User: Here are the two chains, each numbered sequentially from its first residue.
Target, COX assembly mitochondrial protein from Streptophyta (possibly one domain of it): MDLGRAREEILRKKEEEALRSKMKARALKECKTTLTAFAECARGRTISVVWACKAQSREMNECLHQYTNDEVFEQQKQDYMNQRRAQNESE
Starting binder, a nanobody: EVQLVESGGGLVQTGDSLRLSCAASGSLLGFYDMAWFRQAPGKQRELVARVYLDGGTKYADFAKVRFTISRDTAKQTVYLQMSSLRPEDTAVYYCAVEIFVDSYWGQGTQVTVSS

Folding the sequences together gives this model.
């Protein structure tokens, strides 16, 4: 197997971890409205937040799932690998 | 630390029903969803159904009619009732706990549907 070709076709573990961290960070950014709504509901509550803020938690979690699913990660991987390939060619 | 144990998988025939169970061990503090995913050989893992803390649900299109997800929050357990099973439902079924931006997965339980 050509080691250079194998590296171009797969993601290293460190690269994968970095991409997952970026995906999670984007989710938090994109879901700021629902995160804020949950935070407002939770303000001043302790244990009652579990009962009182279920709807806000659901809306927040639904938003987060839109940005942290396998389909989003696979697209992010493809975009990263395309950029890495283009950078290698321009040198 | 969260550990998930799935059970209820097996070999069944077309048209049969099967009930999957998954219990999460460890302390789950805060807000979490529970879900079932499945992965057939050579395919990407896909959502089957999700149940939220408030009891709301979301189903994949293939599951809307034939499958029912439910949870027992006190037991930290999620169930998947599968009816009218077809060979294309053959897959490893994974239980997941979804907390914020993180997911925790079980080892999976094999469901095989013969024609």
């Amino acid at each position: 197997m050509d080691l250079g070709r194998a590296r171009e076709e797969i993601l290293r573990k460190k690269e994968e971890e970095a991409l997952r961290s970026k995906m999670k960070a984007r989710a938090l950014k994109e879901c700021k409205t629902t995160l804020t709504a949950f935070a407002e509901c939770a303000r001043g509550r302790t244990i009652s937040v579990v009962w009182a803020c279920k709807a806000q938690s659901r809306e927040m979690n639904e938003c987060l799932h839109q940005y942290t699913n396998d389909e989003v990660f696979e697209q992010q991987k493809q975009d990263y690998m395309n950029q890495r390939r283009a950078q290698n060619e321009s040198e | 630390e969260v550990q998930l144990v799935e059970s209820g998988g097996g070999l069944v025939q077309t048209g049969d029903s099967l009930r999957l169970s998954c219990a999460a061990s460890g302390s789950l503090l805060g807000f979490y969803d529970m879900a079932w995913f499945r992965q057939a050989p050579g395919k990407q893992r896909e959502l089957v159904a999700r149940v939220y803390l408030d009891g709301g649900t979301k189903y994949a299109d293939f599951a809307k009619v034939r499958f029912t997800i439910s949870r027992d929050t006190a037991k930290q357990t999620v169930y998947l009732q599968m009816s009218s099973l077809r060979p294309e439902d053959t897959a490893v079924y994974y239980c997941a706990v979804e907390i914020f931006v993180d997911s925790y997965w079980g080892q999976g339980t094999q469901v095989t549907v013969s024609s």
Where on the target does the binder sit?

Reply: On a helical surface with two characters. One part is greasy, with target residues Leu28, Leu35, Phe38, Val49, Val50, Met60 and Leu64. Around it lie charged and polar residues: Lys24, Lys54, Arg58, Asn61, Glu62, His65 and Asp70. In the starting model, the binder's Phe31, Phe100 and Val101 cover greasy patches. Its Asp33 hydrogen-bonds to Asn61 and His65, and Arg50 to His65. Its Asp54, Asp102 and Arg45 form salt bridges with Arg58, Lys24 and Asp70. All of this, structures and binding outcomes alike, comes from calculation; nothing was measured at the bench.

User: Start with CDR2. Explain what Leu53Phe does to the binding of the binder.

Reply: Leu53 makes only slight contact with the target's Val50 and Lys54. The substitution is predicted to enhance binding, so it becomes the current lead. Phe53 now rests against Val50, while Val101 loses its contact with Thr68. A likely reason is that the larger aromatic ring covers more of the nonpolar valine.

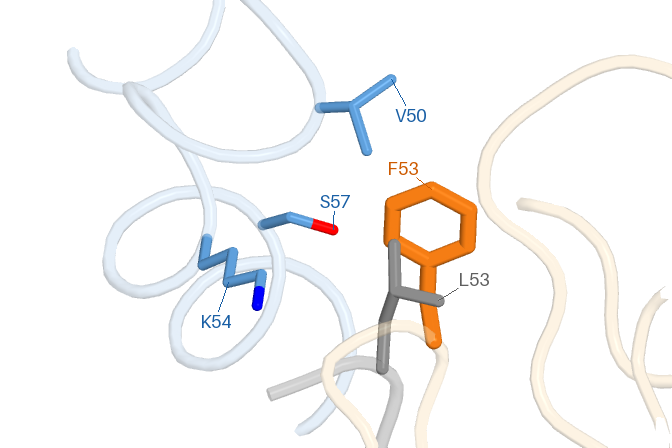
Close-up of Leu53Phe, with the old side chain in gray, the new one in orange, and target residues Val50, Lys54 and Ser57 in blue. Throughout, dashed lines are the polar contacts of just the one model drawn; only those that persist from model to model count as bonds in the text.

User: Next, a pair: Asp33Glu with Asp54Glu. Does it tend to improve or spoil binding to the target?

Reply: Asp33 hydrogen-bonds to Asn61 and His65 and lies against Asn61. Asp54 touches Lys54 and Arg58 and has a salt bridge with Arg58. The pair seems to do neither: predicted binding is about the same, and the current lead stays. Glu33 keeps its predecessor's contacts, and Glu54 keeps the salt bridge and the Lys54 contact. The binder's Lys58 also gains a salt bridge with the target's Glu62. Both substitutions preserve the negative charge, which probably explains the small effect.

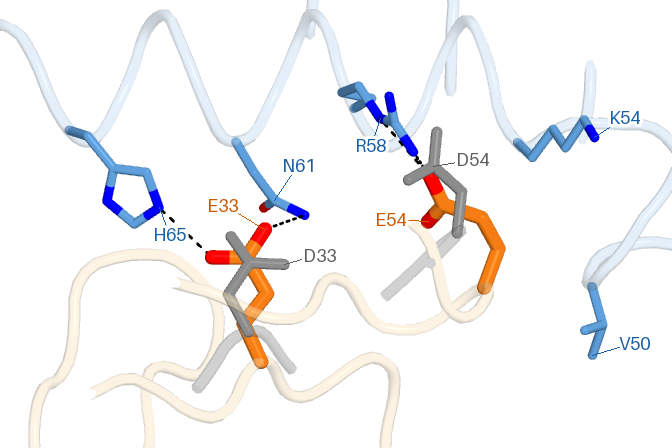
Close-up of Asp33Glu and Asp54Glu, with target residues Val50, Lys54, Arg58, Asn61 and His65.

User: Would the Tyr52Ala, Val101Ser variant bind the target less well than the current lead?

Reply: Tyr52 sits against Arg58 and Glu62, and Val101 against Lys24, Leu28 and Leu64. Yes, far less well by prediction, so the variant is dropped. The model can't place it reliably, which leaves no new contacts to read. Alanine gives up an aromatic ring and serine swaps a nonpolar side chain for a polar one; either could hurt, and this trial can't separate them.

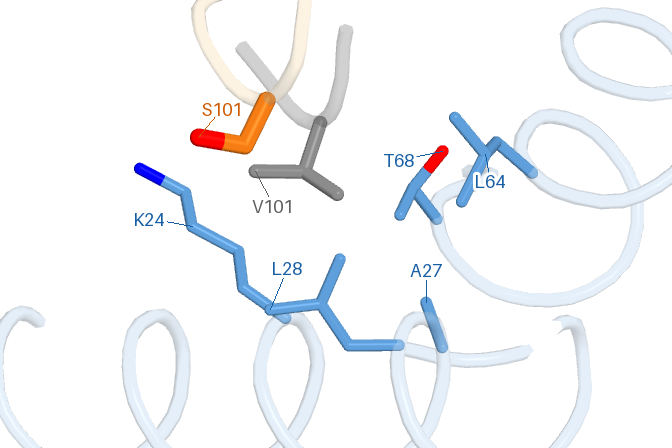
Close-up of Val101Ser, laid onto the earlier design's pose, with target residues Lys24, Ala27, Leu28, Leu64 and Thr68.

User: How is the favourability of binding affected by Leu29Phe together with Asp33Trp, both in CDR1?

Reply: Leu29 has no lasting contact with the target, while Asp33 holds its hydrogen bonds to Asn61 and His65. Predicted favourability goes down, by a large margin, and the current lead stays. Again there is no trustworthy placement. Tryptophan is much bulkier than aspartate and has no negative charge, a plausible problem beside polar residues, but the pairing leaves the blame unassigned.

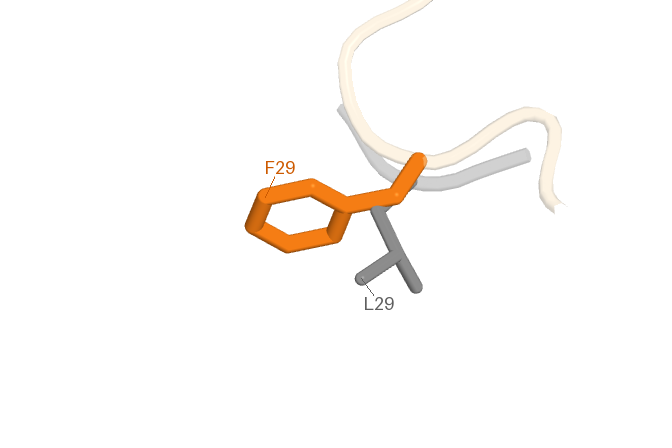
Close-up of Leu29Phe, laid onto the earlier design's pose, where no target residue is close enough to be drawn.

User: What does Tyr52Thr do to binding?

Reply: Tyr52 is the CDR2 residue lying against the target's Arg58 and Glu62. The substitution is predicted to weaken binding, a plain loss, and it isn't kept. Thr52 has no steady contact with the target. Phe53 picks up Ser57, but Arg50 loses its hydrogen bond to His65. Threonine is probably too small to replace the tyrosine ring's contacts.

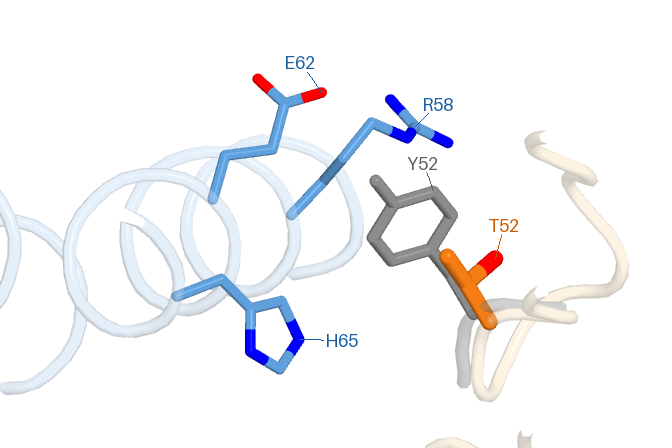
Close-up of Tyr52Thr, with target residues Arg58, Glu62 and His65.

User: Is Arg50Ser an upgrade over the current lead for binding?

Reply: Arg50 both hydrogen-bonds to His65 and lies against it. No, it's a steep predicted downgrade, and Arg50 stays. The variant has no dependable pose, so its contacts are unknown. Serine is polar too, but it is much shorter and uncharged, so it likely can't do arginine's job at His65.

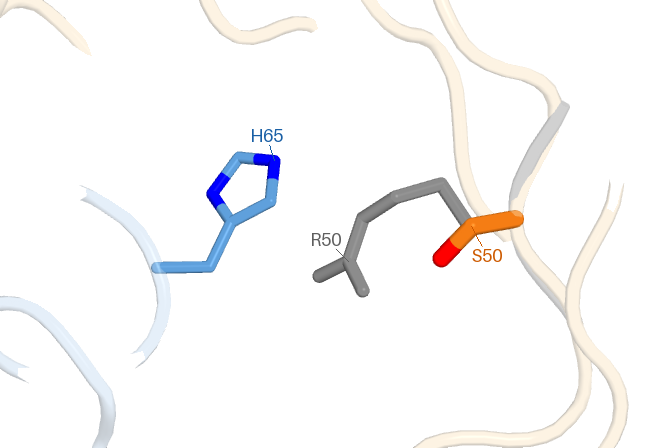
Close-up of Arg50Ser, laid onto the earlier design's pose, with target residue His65.

User: Explain what Val101Phe, in CDR3, does to the binding of the binder.

Reply: Val101 nestles against Lys24, Leu28 and Leu64 of the target. The phenylalanine is predicted to impair binding severely, and the current lead is unchanged. No credible arrangement emerges for the variant. Phenylalanine is nonpolar like valine, so size is the likelier problem: the ring may be too big for this spot.

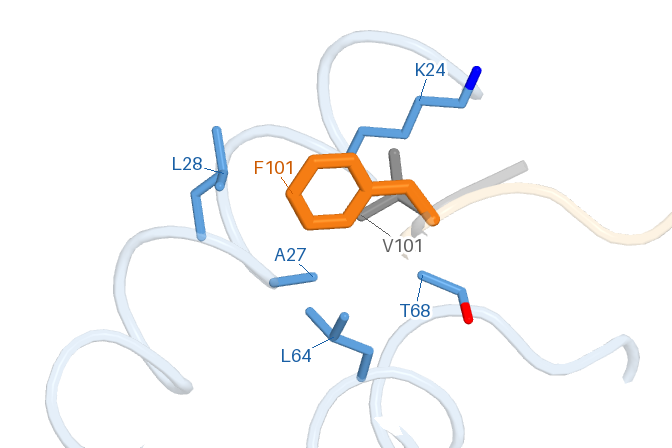
Close-up of Val101Phe, with target residues Lys24, Ala27, Leu28, Leu64 and Thr68.

User: Does Asp54Tyr tend to improve or spoil binding to the target?

Reply: Asp54 touches the target's Lys54 and Arg58, two basic residues, and has a salt bridge with Arg58. The substitution tends to spoil binding, with a large predicted drop, so Asp54 remains. The model offers no firm pose. Tyrosine has no negative charge to set against those basic side chains, which is probably costly.

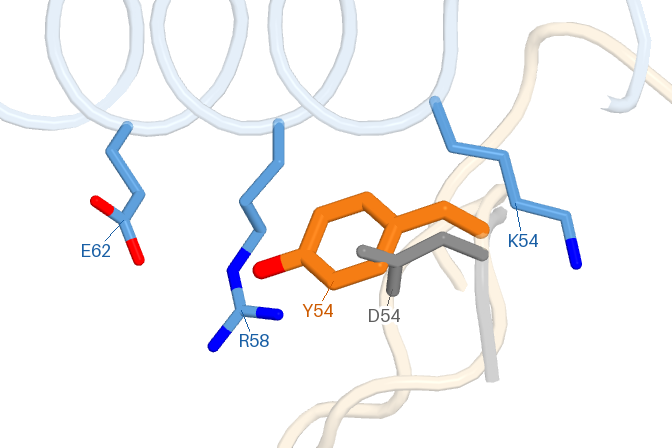
Close-up of Asp54Tyr, laid onto the earlier design's pose, with target residues Lys54, Arg58 and Glu62.

User: And would the Asp54Trp variant bind the target less well than the current lead?

Reply: The contacts at stake are the same: Lys54, and Arg58 with its salt bridge. Yes, it is predicted to bind far less well, and it is set aside. Its position at the site can't be modelled with confidence. Like tyrosine, tryptophan is a large aromatic without the acid's charge, so the same inference fits.

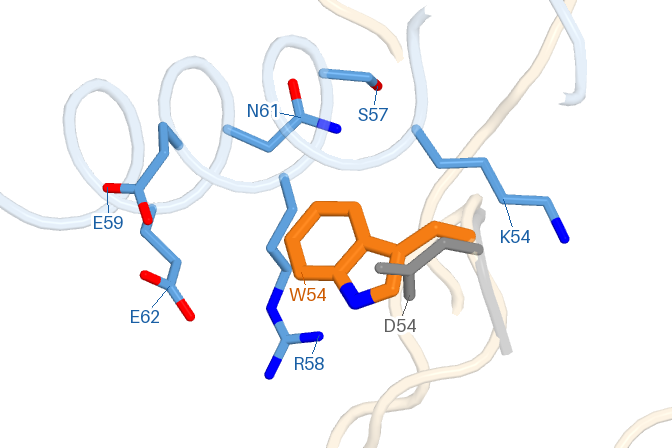
Close-up of Asp54Trp, laid onto the earlier design's pose, with target residues Lys54, Ser57, Arg58, Glu59, Asn61 and Glu62.

User: How is the favourability of binding affected by Asp33Met?

Reply: Asp33 supplies hydrogen bonds to Asn61 and His65. Predicted favourability goes down sharply, and Asp33 stays. No new contacts can be read, since the pose is unreliable. Methionine's side chain is nonpolar and can't be expected to replace those hydrogen bonds.

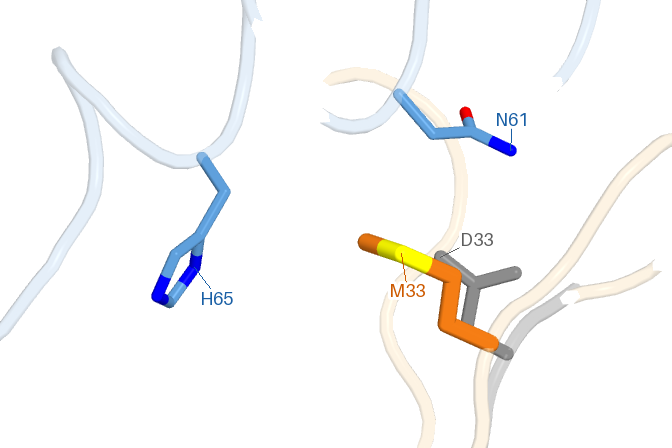
Close-up of Asp33Met, with target residues Asn61 and His65.

User: What does Asp102Phe do to binding?

Reply: Asp102, in CDR3, forms a salt bridge with the target's Lys24. The substitution is predicted to weaken binding greatly, and it isn't carried forward. The variant can't be placed securely. Phenylalanine has no charge to pair with the lysine, the simplest explanation for the drop.

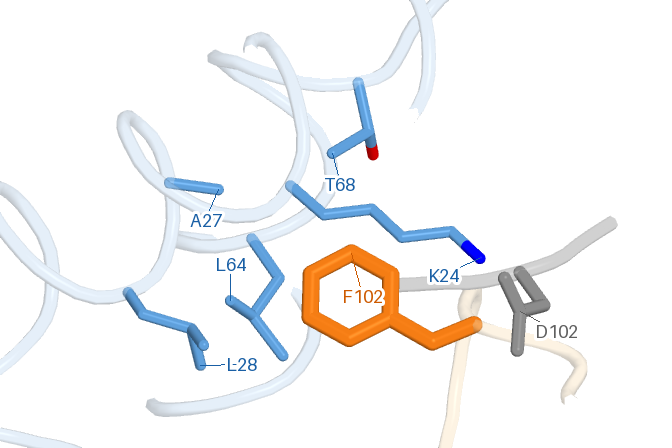
Close-up of Asp102Phe, with target residues Lys24, Ala27, Leu28, Leu64 and Thr68.

User: Back to position 53. Is Phe53Asp an upgrade over the current lead for binding?

Reply: Phe53 lies against the target's Val50. No, it's a large downgrade by prediction, and Phe53 stays. No settled pose is available. Aspartate is small and charged, a poor match for a nonpolar valine, and Lys54 nearby evidently doesn't make up for that in the prediction.

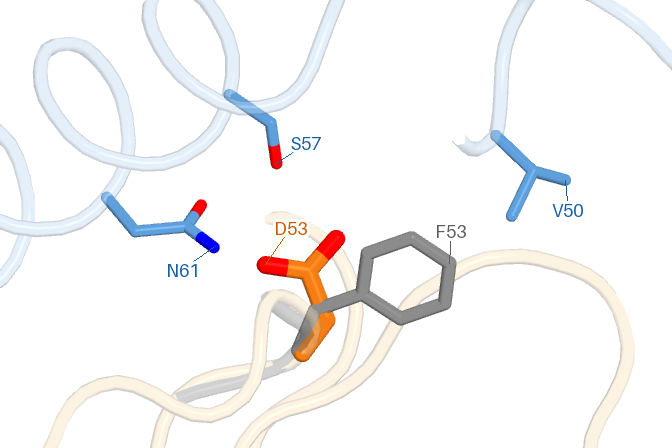
Close-up of Phe53Asp, laid onto the earlier design's pose, with target residues Val50, Ser57 and Asn61.

User: Explain what Asp33Asn combined with Ile99Val does to the binding of the binder.

Reply: Asp33 hydrogen-bonds to Asn61 and His65; Ile99, in CDR3, has no steady contact with the target. The pair is predicted to enhance binding and becomes the current lead. Asn33 keeps the hydrogen bond to Asn61 but not the one to His65, and Val99 still touches nothing steadily. Tyr52 gains Asn61 and loses Glu62, Phe53 gains Phe38 and Ser57, Arg50 loses its hydrogen bond to His65, and Phe100 loses Leu28. Asparagine remains polar, which fits the surviving bond, but these mixed changes don't show which substitution helps.

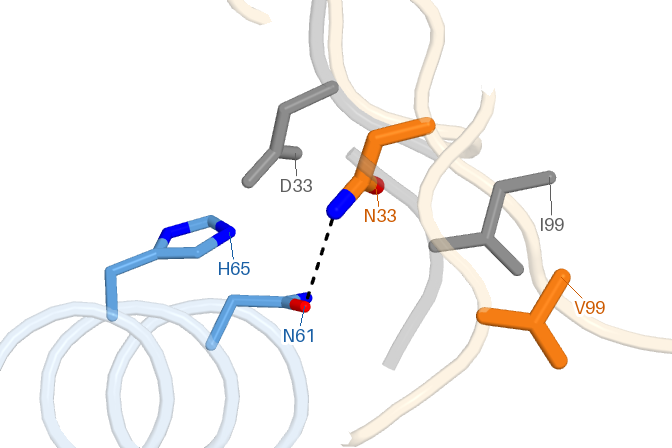
Close-up of Asp33Asn and Ile99Val, with target residues Asn61 and His65.

User: On that background, does Asp54Glu alone tend to improve or spoil binding to the target?

Reply: Asp54 here touches Lys54 and keeps its salt bridge with Arg58. The substitution tends to improve binding, a plain predicted gain, and it joins the current lead. Glu54 still touches Lys54, though its salt bridge with Arg58 no longer appears. Instead, the backbone of the binder's Thr57 hydrogen-bonds to Arg58. Glutamate keeps the negative charge near two basic residues, but the contacts don't fully explain the gain.

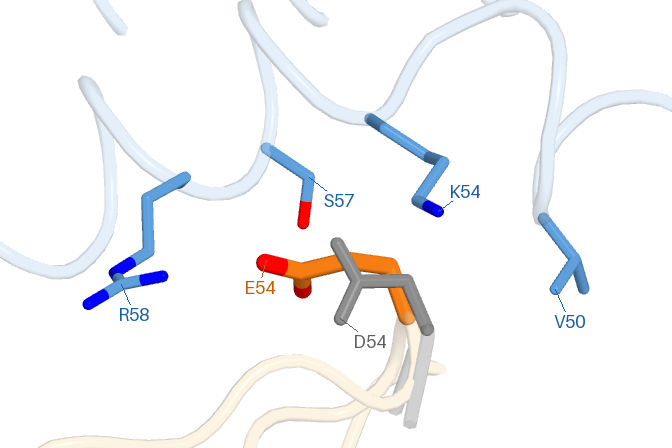
Close-up of Asp54Glu, with target residues Val50, Lys54, Ser57 and Arg58.

User: Would the Phe31Leu, Phe53Leu variant bind the target less well than the current lead?

Reply: Phe31 lies against Phe38 and Val49, while Phe53 now only grazes Val50 and Ser57. Yes, less well by prediction, so both phenylalanines stay. Leu31 keeps Phe38 but loses Val49, and Leu53 rests on Val50. Elsewhere, Thr57 loses its backbone hydrogen bond to Arg58, and Glu98 loses its contacts with His65. Losing two aromatic rings may matter, but their separate shares are unknown.

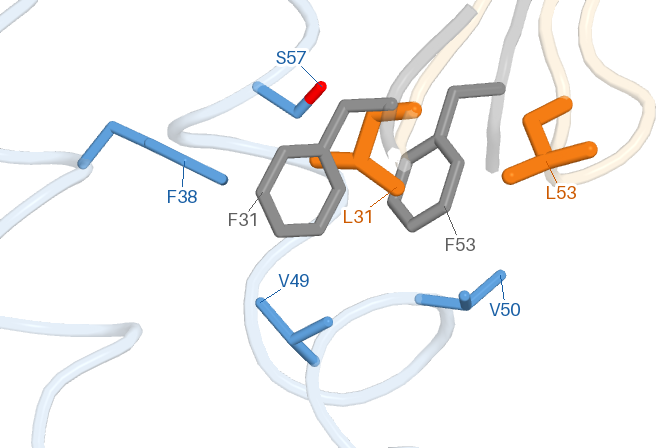
Close-up of Phe31Leu and Phe53Leu, with target residues Phe38, Val49, Val50 and Ser57.

User: How is the favourability of binding affected by Phe53Gly?

Reply: Phe53 has those light contacts with Val50 and Ser57. Predicted favourability goes down, a plain loss, and the substitution is rejected. Gly53 has no steady contact with the target. With no side chain, glycine can't cover the nonpolar surface there.

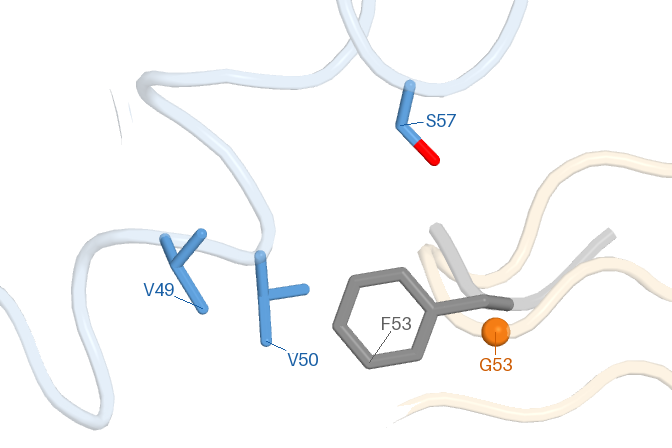
Close-up of Phe53Gly, with target residues Val49, Val50 and Ser57.

User: Which design comes out best overall?

Reply: The one carrying Leu53Phe, Asp33Asn, Ile99Val and Asp54Glu. It is predicted to bind far better than the start, though its modelled interface earns only moderate confidence.
Final binder: EVQLVESGGGLVQTGDSLRLSCAASGSLLGFYNMAWFRQAPGKQRELVARVYFEGGTKYADFAKVRFTISRDTAKQTVYLQMSSLRPEDTAVYYCAVEVFVDSYWGQGTQVTVSS

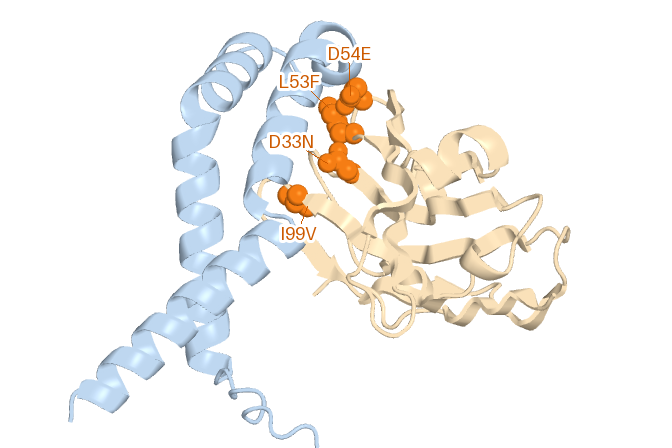
The whole final complex, with the target in pale blue, the binder in pale orange, and the side chains that differ from the start as orange spheres.

User: So what does this target want from a binder?

Reply: The predictions favor matching each patch in kind. Near Val50, position 53 does best with phenylalanine; leucine ranks lower in the starting background, and glycine and aspartate also lose. Phe31 probably helps at Phe38 and Val49, though it was changed only alongside Phe53. Position 101 suits a compact nonpolar valine: phenylalanine is expected to be too large, while serine was tried only in a pair.

Facing Lys54 and Arg58, position 54 wants an acid, with glutamate favored over aspartate in the later background; tyrosine and tryptophan fare badly. Asp102 should stay acidic opposite Lys24. Position 33 needs a polar side chain that can hydrogen-bond to Asn61: asparagine sits in the best design, though its gain is shared with Ile99Val, and methionine is to be avoided. Keep Arg50 for His65, and keep an aromatic tyrosine at 52, beside Arg58 and Asn61. Phe100, Glu98 and Arg45 also make contacts in the final model, but no substitution tested them.